# A nanobody against the MutT protein of Acetoanaerobium

The starting design, a 126-residue nanobody, sat across a helix and a neighbouring strand of the Acetoanaerobium mutator protein MutT (7,8-dihydro-8-oxoguanine triphosphatase). Nothing was measured: all structures and outcomes here came from computational prediction.

Target sequence: MILSTHCYIERDDQILMMHRIKKKNDIHMNRWVGLGGKMNPGETPEQCIIREIYEESNLKANSVKLHGFITFPDFMGDNDWYMFLFSCDDFSGDVIENEEGKLKWISKSDINQLNMLEGDKIFMEWMNKYNFFTARFTYKDDDLIDYSLDTII

Starting nanobody: QVQLVESGGGLVQPGGSLRLSCAASGSIVRAIFMGWYRQAPGKQRELVAHIVGKSTKKYADSVKGRFTISRDNAKNTVYLQMNSLKPEDTAVYYCNEERLGYDSSKGTWKLSDDSWGQGTQVTVSS

Here is the predicted structure of the unmutated complex.
């Protein structure tokens, strides 16, 4: 099982999004995602997301807010994925892109036009409605086949 | 609050090496950023190196390839190995750590900005 973190960094009415350029055996390249990655042994989710933001963007996240915990059964590489979902609106530094993808500030009004997994658009909306939630998103390949919103606080 | 004490500074000839140590009075396991900064006379304090979490390291361009930062959580110590020293490296070197604190007014976890050592002088001259 895989523990991971994911964060949408916000400035003004924009969100910092990463354009994934390439996976060799991937059916769907060119998707946009937030910043994040796999937790290292002994990391808390907050330690992980602050490290991943710094590695991927050169930004230093000064604070983060936890919004949810999401299960993705049988996701990527036939593993169950568990994701801590964050936002960040207090950071310093200038964006420097790394080798993982291109970073772009995207207007919130343009987010729904991006090539994103369907589930990502759903839980981004829930981040605006709820203080904290738990959820499950089940994909077959790139198709969202079922989901649930399990806990709302 | 963790206290930090730097050591290992001194006078060295150009091309020489020094190893700085930053000993913490308590556990650094929860520190997210550990860093070395330096301040030359008449200049602002500048970042030299960060270690983020366990092993992610970033360096100022002026020291890249010459300096190596590391941390030993069991000893609550951060090191800066400085090789190929130049006169431009002359400064007081400070270590710093930042960790998460809970902000009850917002219900968020925030980086505190704050433990600094008193510094150790590094002088590179012939």
């Amino acid at each position: 099982m895989i523990l991971s973190t994911h964060c949408y960094i916000e400035r003004d009415d924009q969100i910092l999004m990463m354009h994934r350029i390439k996976k060799k055996n991937d059916i769907h390249m060119n998707r946009w995602v937030g910043l994040g990655g796999k937790m290292n042994p002994g990391e808390t989710p907050e330690q992980c997301i602050i490290r991943e933001i710094y590695e991927e963007s050169n930004l230093k996240a000064n604070s983060v807010k936890l919004h949810g915990f999401i299960t993705f059964p049988d996701f990527m590489g036939d593993n169950d994925w568990y994701m801590f979902l964050f936002s960040c609106d207090d950071f310093s530094g200038d964006v420097i892109e790394n080798e993982e993808g291109k970073l772009k500030w995207i207007s919130k009004s343009d987010i729904n036009q991006l090539n994103m997994l369907e589930g990502d658009k759903i839980f981004m909306e829930w981040m605006n409605k709820y203080n904290f939630f738990t959820a499950r998103f089940t994909y077959k390949d790139d198709d969202l086949i079922d989901y649930s919103l399990d806990t709302i606080i | 609050q963790v206290q930090l004490v730097e050591s290992g500074g001194g006078l060295v000839q150009p091309g020489g090496s020094l190893r700085l140590s930053c000993a913490a009075s308590g556990s650094i396991v929860r520190a997210i950023f550990m860093g070395w900064y330096r301040q030359a006379p008449g200049k602002q304090r500048e970042l030299v190196a960060h270690i983020v979490g366990k092993s992610t390291k970033k360096y100022a361009d002026s020291v890249k390839g010459r300096f190596t930062i590391s941390r030993d959580n069991a000893k609550n110590t951060v090191y800066l190995q400085m090789n190929s020293l130049k006169p431009e490296d002359t400064a007081v070197y400070y270590c710093n750590e930042e960790r998460l604190g809970y902000d009850s007014s917002k219900g968020t976890w925030k980086l505190s900005d704050d433990s600094w050592g008193q510094g150790t002088q590094v002088t590179v001259s012939s």

Numbering is sequential along each chain rather than by an antibody scheme, and every substitution was in the binder.

CDR1 and CDR2 covered the target helix, with binder Ile32, Phe33 and Val52 lying against the stretch from target Gln47 to Tyr54. Binder His50, Thr56 and Lys58 added hydrogen bonds around target Tyr54, Glu55 and Asn58. In CDR3, Glu98 formed a salt bridge with target Lys60, while Trp109 and Leu111 paired backbone to backbone with target Val64 and Asn62.

## The helix face and adjoining strand

Round 1 changed Phe33 to Leu and Leu100 to Pro, and ranked far worse than the start. Phe33 had rested against target Ile50, Tyr54 and Lys60, and Leu100 against target Glu46 and Ile50. The variant could not be placed reliably, so its contacts are unknown.

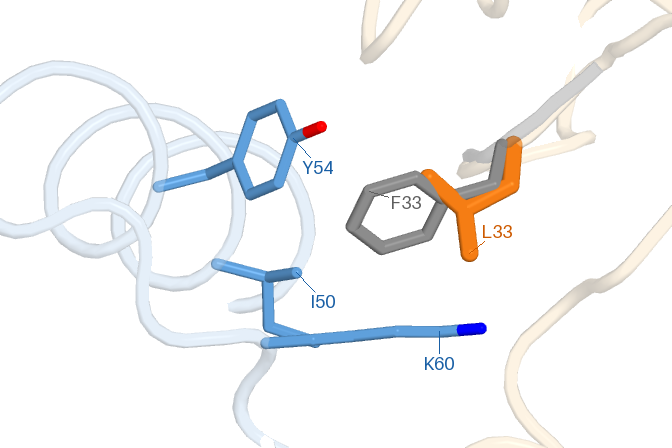
Phe33 to Leu, overlaid on the earlier pose near target Ile50, Tyr54 and Lys60, with the old side chain gray, the new one orange and target residues blue. Only one of the repeated predictions is pictured each time, with dashes for its possible hydrogen bonds; the description keeps to bonds found in a majority of the models.

In round 2, Phe33 to Leu came with Leu100 to Trp, and predicted affinity was much lower. Again no dependable pose emerged. The shared loss of the aromatic ring at position 33 was a plausible cause, though it was not isolated.

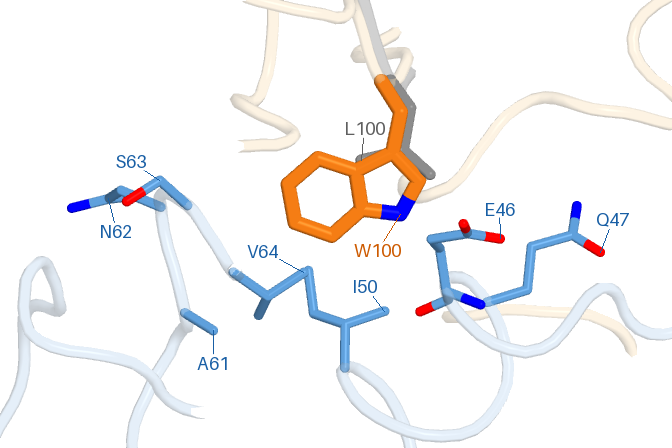
Leu100 to Trp near target Glu46, Ile50 and Val64.

Round 3 combined Arg30 to Lys, Val52 to Gly and Leu111 to Asn. Computed binding went down sharply, and the pose was uncertain. Arg30 had only grazed target Gln47, but Val52 had leaned on target Arg51 and Tyr54, and Leu111 on target Lys60 and Asn62. Removing these two hydrophobic side chains may have cost too much buried surface.

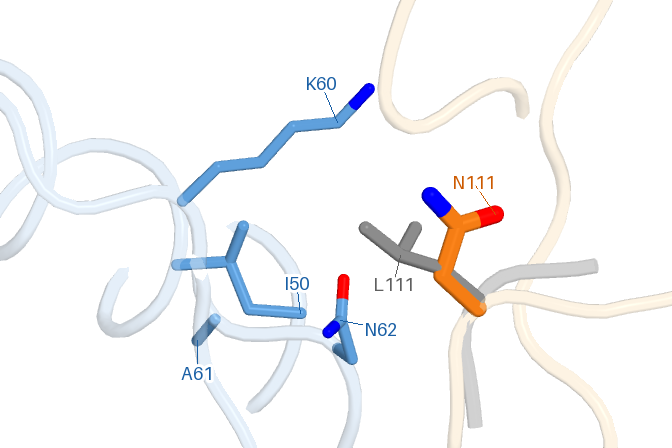
Leu111 to Asn near target Ile50, Lys60 and Asn62.

With Gly53 to Val, Trp109 to Tyr and Lys110 to Arg, round 4 ranked better and became the running best. Valine reached target Glu43, Gln47 and Arg51, where glycine had made no lasting contact. Arg110 formed a salt bridge with target Asp90, whereas lysine had lain against target Ser63. These gains apparently outweighed losses along the strand: Tyr109 lacked the tryptophan's hold on target Glu46 and Val64, and binder Thr108 left target Lys65.

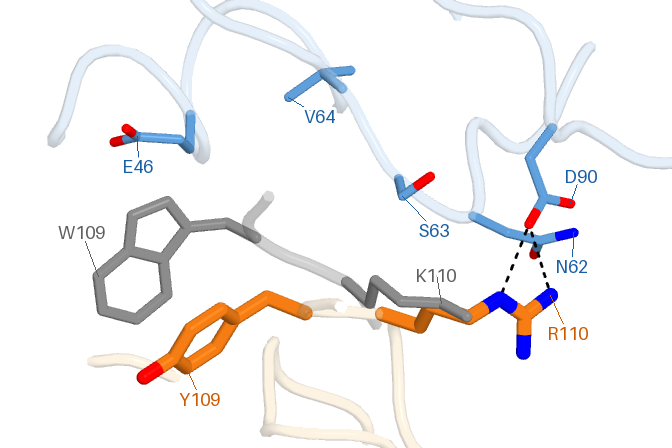
Trp109 to Tyr and Lys110 to Arg near target Glu46, Val64 and Asp90.

## Around target Gln47 and Tyr54

Round 5 introduced Val29 to Glu and Lys58 to Arg. Predicted affinity was higher, and both were carried forward. Position 29 kept its backbone hydrogen bond to target Gln47. Arg58 stayed against target Tyr54 and bonded to its backbone, replacing the lysine's bond to target Asn58. A flat guanidinium group suits an aromatic neighbour, but this small exchange did not clearly explain the gain.

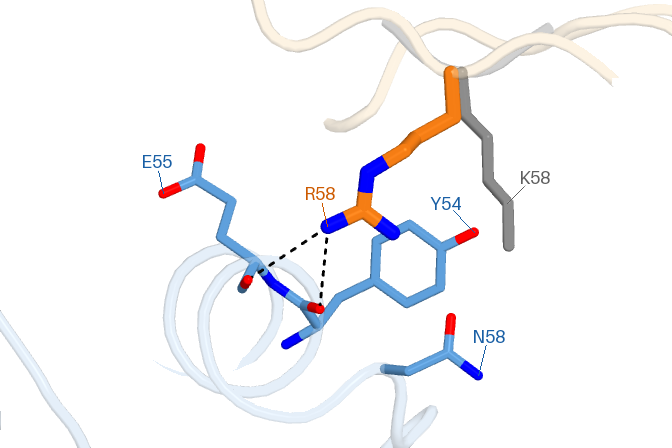
Lys58 to Arg near target Tyr54, Glu55 and Asn58.

Glu29 to Ser, Phe33 to Arg and Arg110 to Tyr, in round 6, were together expected to hurt badly. No trustworthy pose was found. Tyrosine could not preserve the salt bridge to target Asp90, and arginine would bring positive charge to a largely hydrophobic site beside target Lys60.

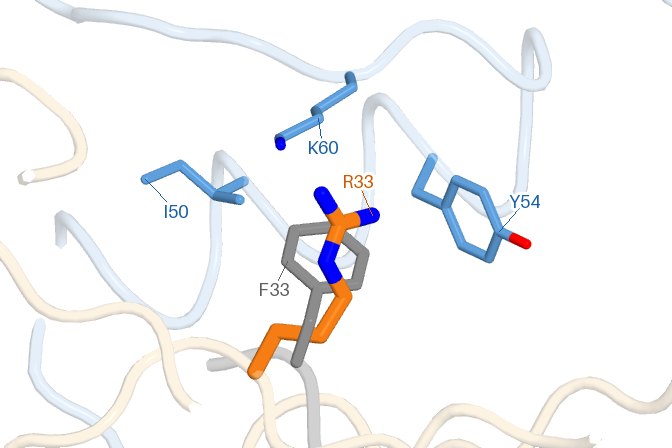
Phe33 to Arg near target Ile50, Tyr54 and Lys60.

Round 7 made Phe33 to Tyr, Arg58 to Lys and Leu100 to Trp, and ranked far below the running best. Tyr33 retained target Lys60 but lost Ile50 and Tyr54, suggesting that the added hydroxyl fitted poorly. Lys58 traded the bond to the target Tyr54 backbone for one to target Asn58. Trp100 extended to target Ser63 and Val64, while binder Glu29 and Leu111 lost contact with target Gln47 and Lys60, respectively.

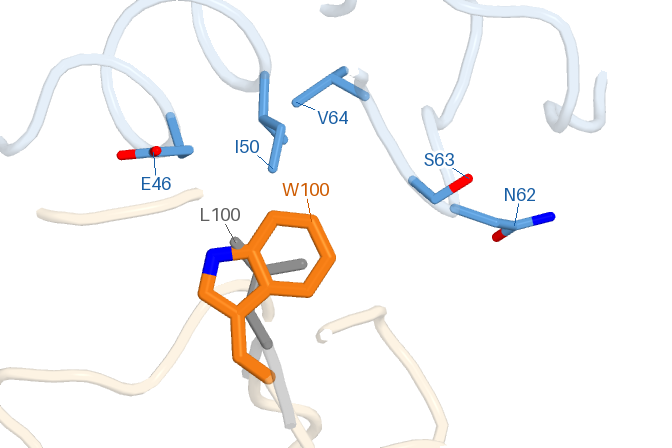
Leu100 to Trp near target Glu46, Ile50, Ser63 and Val64.

## Target Glu55 and the strand edge

For round 8, with Thr56 to Glu, Arg110 to Ala and Leu111 to Tyr, computed binding fell steeply. Thr56 had hydrogen-bonded to target Glu55, and glutamate put a like charge there instead. Ala110 gave up the salt bridge to target Asp90. Tyr111 only brushed target Asn62, whose backbone bond passed to binder Ser112. Binder Lys54 gained a bond to the backbone of target Gly42, evidently too little to compensate.

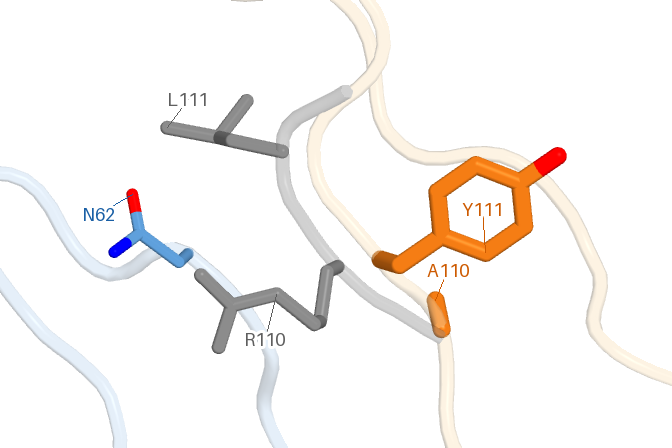
Leu111 to Tyr and Arg110 to Ala near target Asn62, with the old binder overlaid on the new pose.

Round 9 paired Phe33 to Ala with Thr56 to Asn and ranked far worse. The pose was too uncertain to interpret. Alanine probably left a gap over target Ile50 and Tyr54, and whether asparagine could still bond to target Glu55 remained unknown.

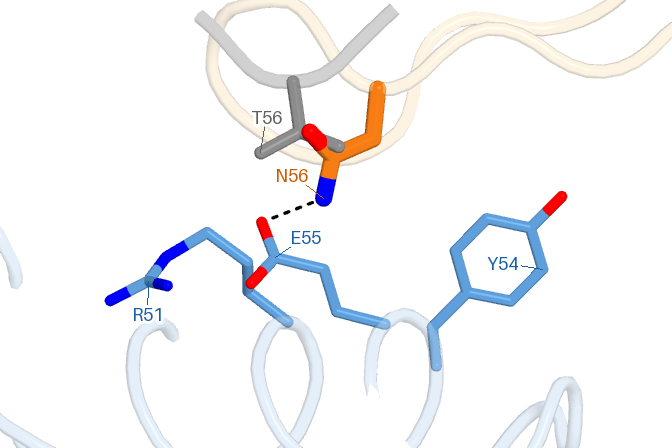
Thr56 to Asn near target Arg51, Tyr54 and Glu55.

## CDR1 and CDR3 along the helix

Predicted affinity was lower in round 10, after Arg30 to Leu and Ala31 to Pro. Both original residues had only skimmed target Gln47. Leu30 settled against target Thr44 and Gln47, and Pro31 made a backbone bond to Gln47 as binder Glu29 lost its own. Binder Thr108 and Tyr109 also gained contacts with the target strand, so the contacts did not account for the decline.

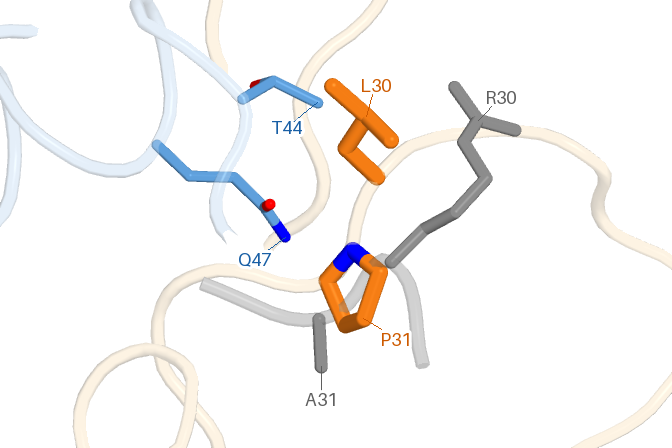
Arg30 to Leu and Ala31 to Pro near target Thr44 and Gln47.

Round 11 tried Arg58 to His with Leu100 to Trp. Computed binding was essentially unchanged, and neither was kept. Histidine, like arginine, lay against target Tyr54 and hydrogen-bonded to it, while Trp100 again added target Ser63 and Val64. Tryptophan could thus be accommodated, which suggested that the accompanying substitutions drove the losses in rounds 2 and 7.

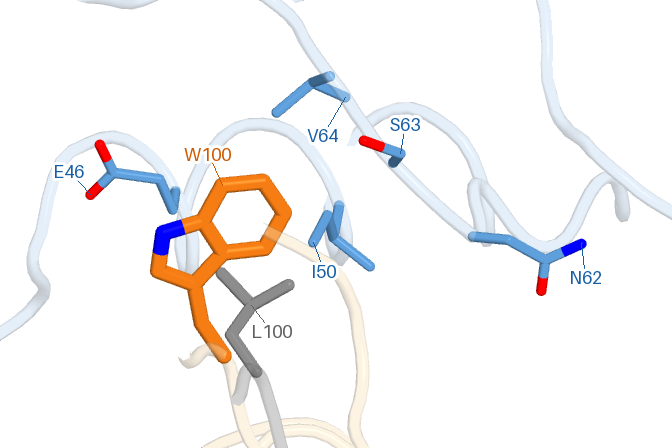
Leu100 to Trp near target Glu46, Ile50, Ser63 and Val64.

Round 12 changed only Leu100 to Gly, which ranked better and gave a new running best. The leucine's contacts with target Glu46 and Ile50 disappeared, and binder Leu111 eased away from target Asn62. However, binder Tyr109 now met target Glu46, and Thr108 met target Val64 and Lys65. The space or flexibility that glycine provides may have let CDR3 settle more favourably.

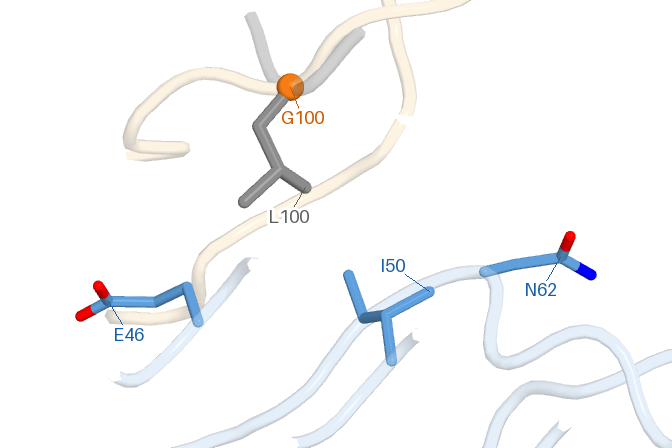
Leu100 to Gly near target Glu46, Ile50 and Asn62.

## Around target Tyr54, Lys60 and Asp90

Phe33 to Tyr and Arg110 to Gln, in round 13, were expected to hurt. Tyr33 kept target Ile50 and Lys60 but again lost Tyr54. Neutral Gln110 stayed against target Ser63 without the salt bridge to Asp90. Either loss could have contributed, as could binder Val53 and Thr108 leaving target Glu43 and Val64.

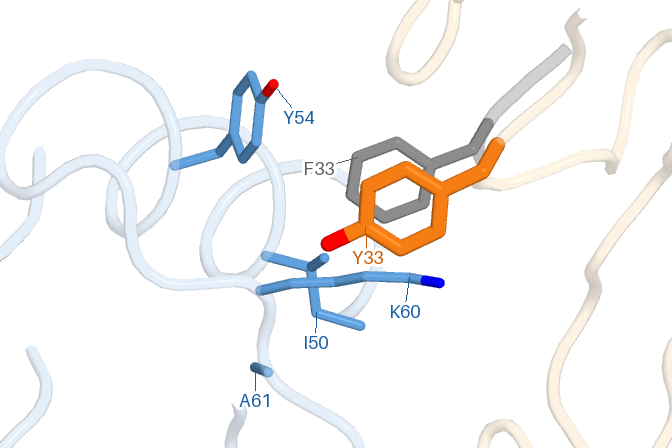
Phe33 to Tyr near target Ile50, Tyr54 and Lys60.

In round 14, Ile32 to Thr, Arg58 to Asn and Arg110 to Pro gave much lower predicted affinity. Thr32 held target Ile50 but lost Gln47. The new asparagine stayed against target Tyr54 and added a hydrogen bond to it. Pro110 lost the salt bridge to target Asp90 and scarcely reached the strand, making it a likely contributor.

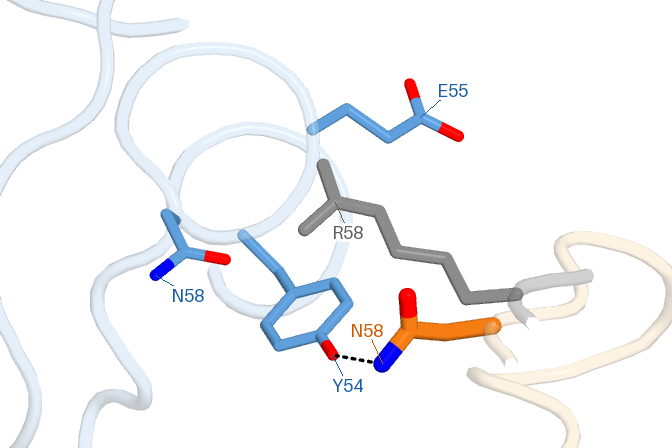
Binder Arg58 to Asn near target Tyr54, Glu55 and Asn58.

Round 15 brought Thr56 to Ser and Glu98 to Arg; computed binding went up, and both were kept. Serine preserved the hydrogen bond to target Glu55 and lay against target Arg51. Arg98 gave up the salt bridge with target Lys60 and bonded to target Asn62, while binder framework Tyr37 took up a bond to Lys60. Binder Lys54 reached target Gly42, and Arg58 bonded to target Tyr54. This rearrangement seemed to outweigh lost CDR1 contacts with target Gln47 and the departure of binder Val53 from target Arg51.

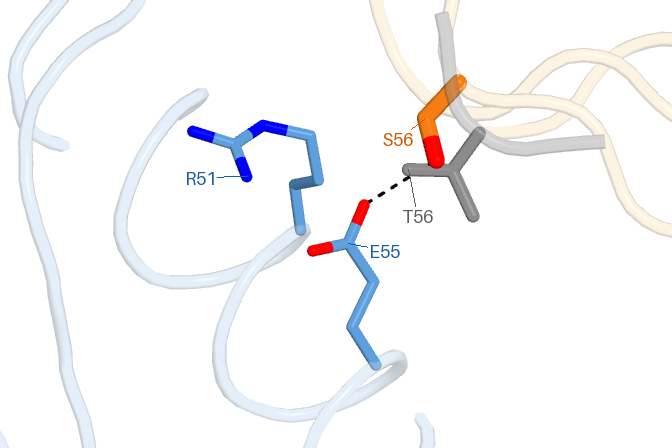
Thr56 to Ser near target Arg51 and Glu55.

## The complete interface

The round 15 design was the best overall, ranking far better than the start with a confidently modelled interface. It carried Glu29, Val53, Ser56, Arg58, Arg98, Gly100, Tyr109 and Arg110.

Final nanobody: QVQLVESGGGLVQPGGSLRLSCAASGSIERAIFMGWYRQAPGKQRELVAHIVVKSSKRYADSVKGRFTISRDNAKNTVYLQMNSLKPEDTAVYYCNERRGGYDSSKGTYRLSDDSWGQGTQVTVSS

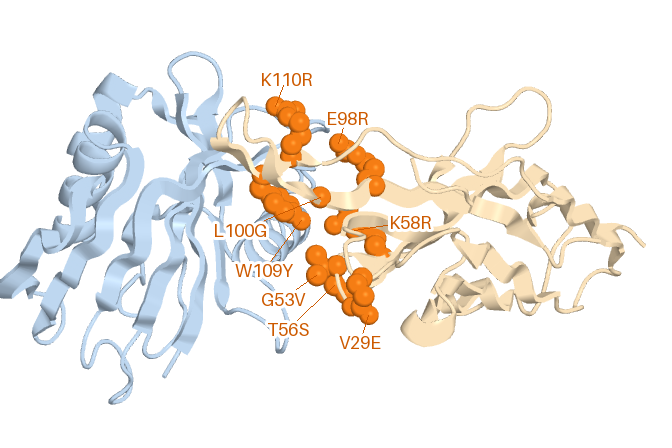
The final complex, with the target pale blue, the binder pale orange and side chains that differ from the start as orange spheres.

The predictions favoured hydrophobic cover over the target helix: binder Ile32 and Phe33 on target Ile50, Phe33 and Val52 on target Tyr54, and Val53 near target Glu43 and Gln47. Around this, they favoured binder His50 and Arg58 bonding to target Tyr54, and a small hydroxyl side chain at position 56 for target Glu55. In CDR3, they favoured Gly100, Arg98 towards target Asn62, Arg110 towards target Asp90, and backbone pairing of Tyr109 and Leu111 with target Val64 and Asn62.

They disfavoured replacing binder Phe33 or Leu111, removing the charge of Arg110, and placing an acid beside target Glu55. Each of these was tested only alongside other substitutions, and only the benefit of Gly100 was isolated.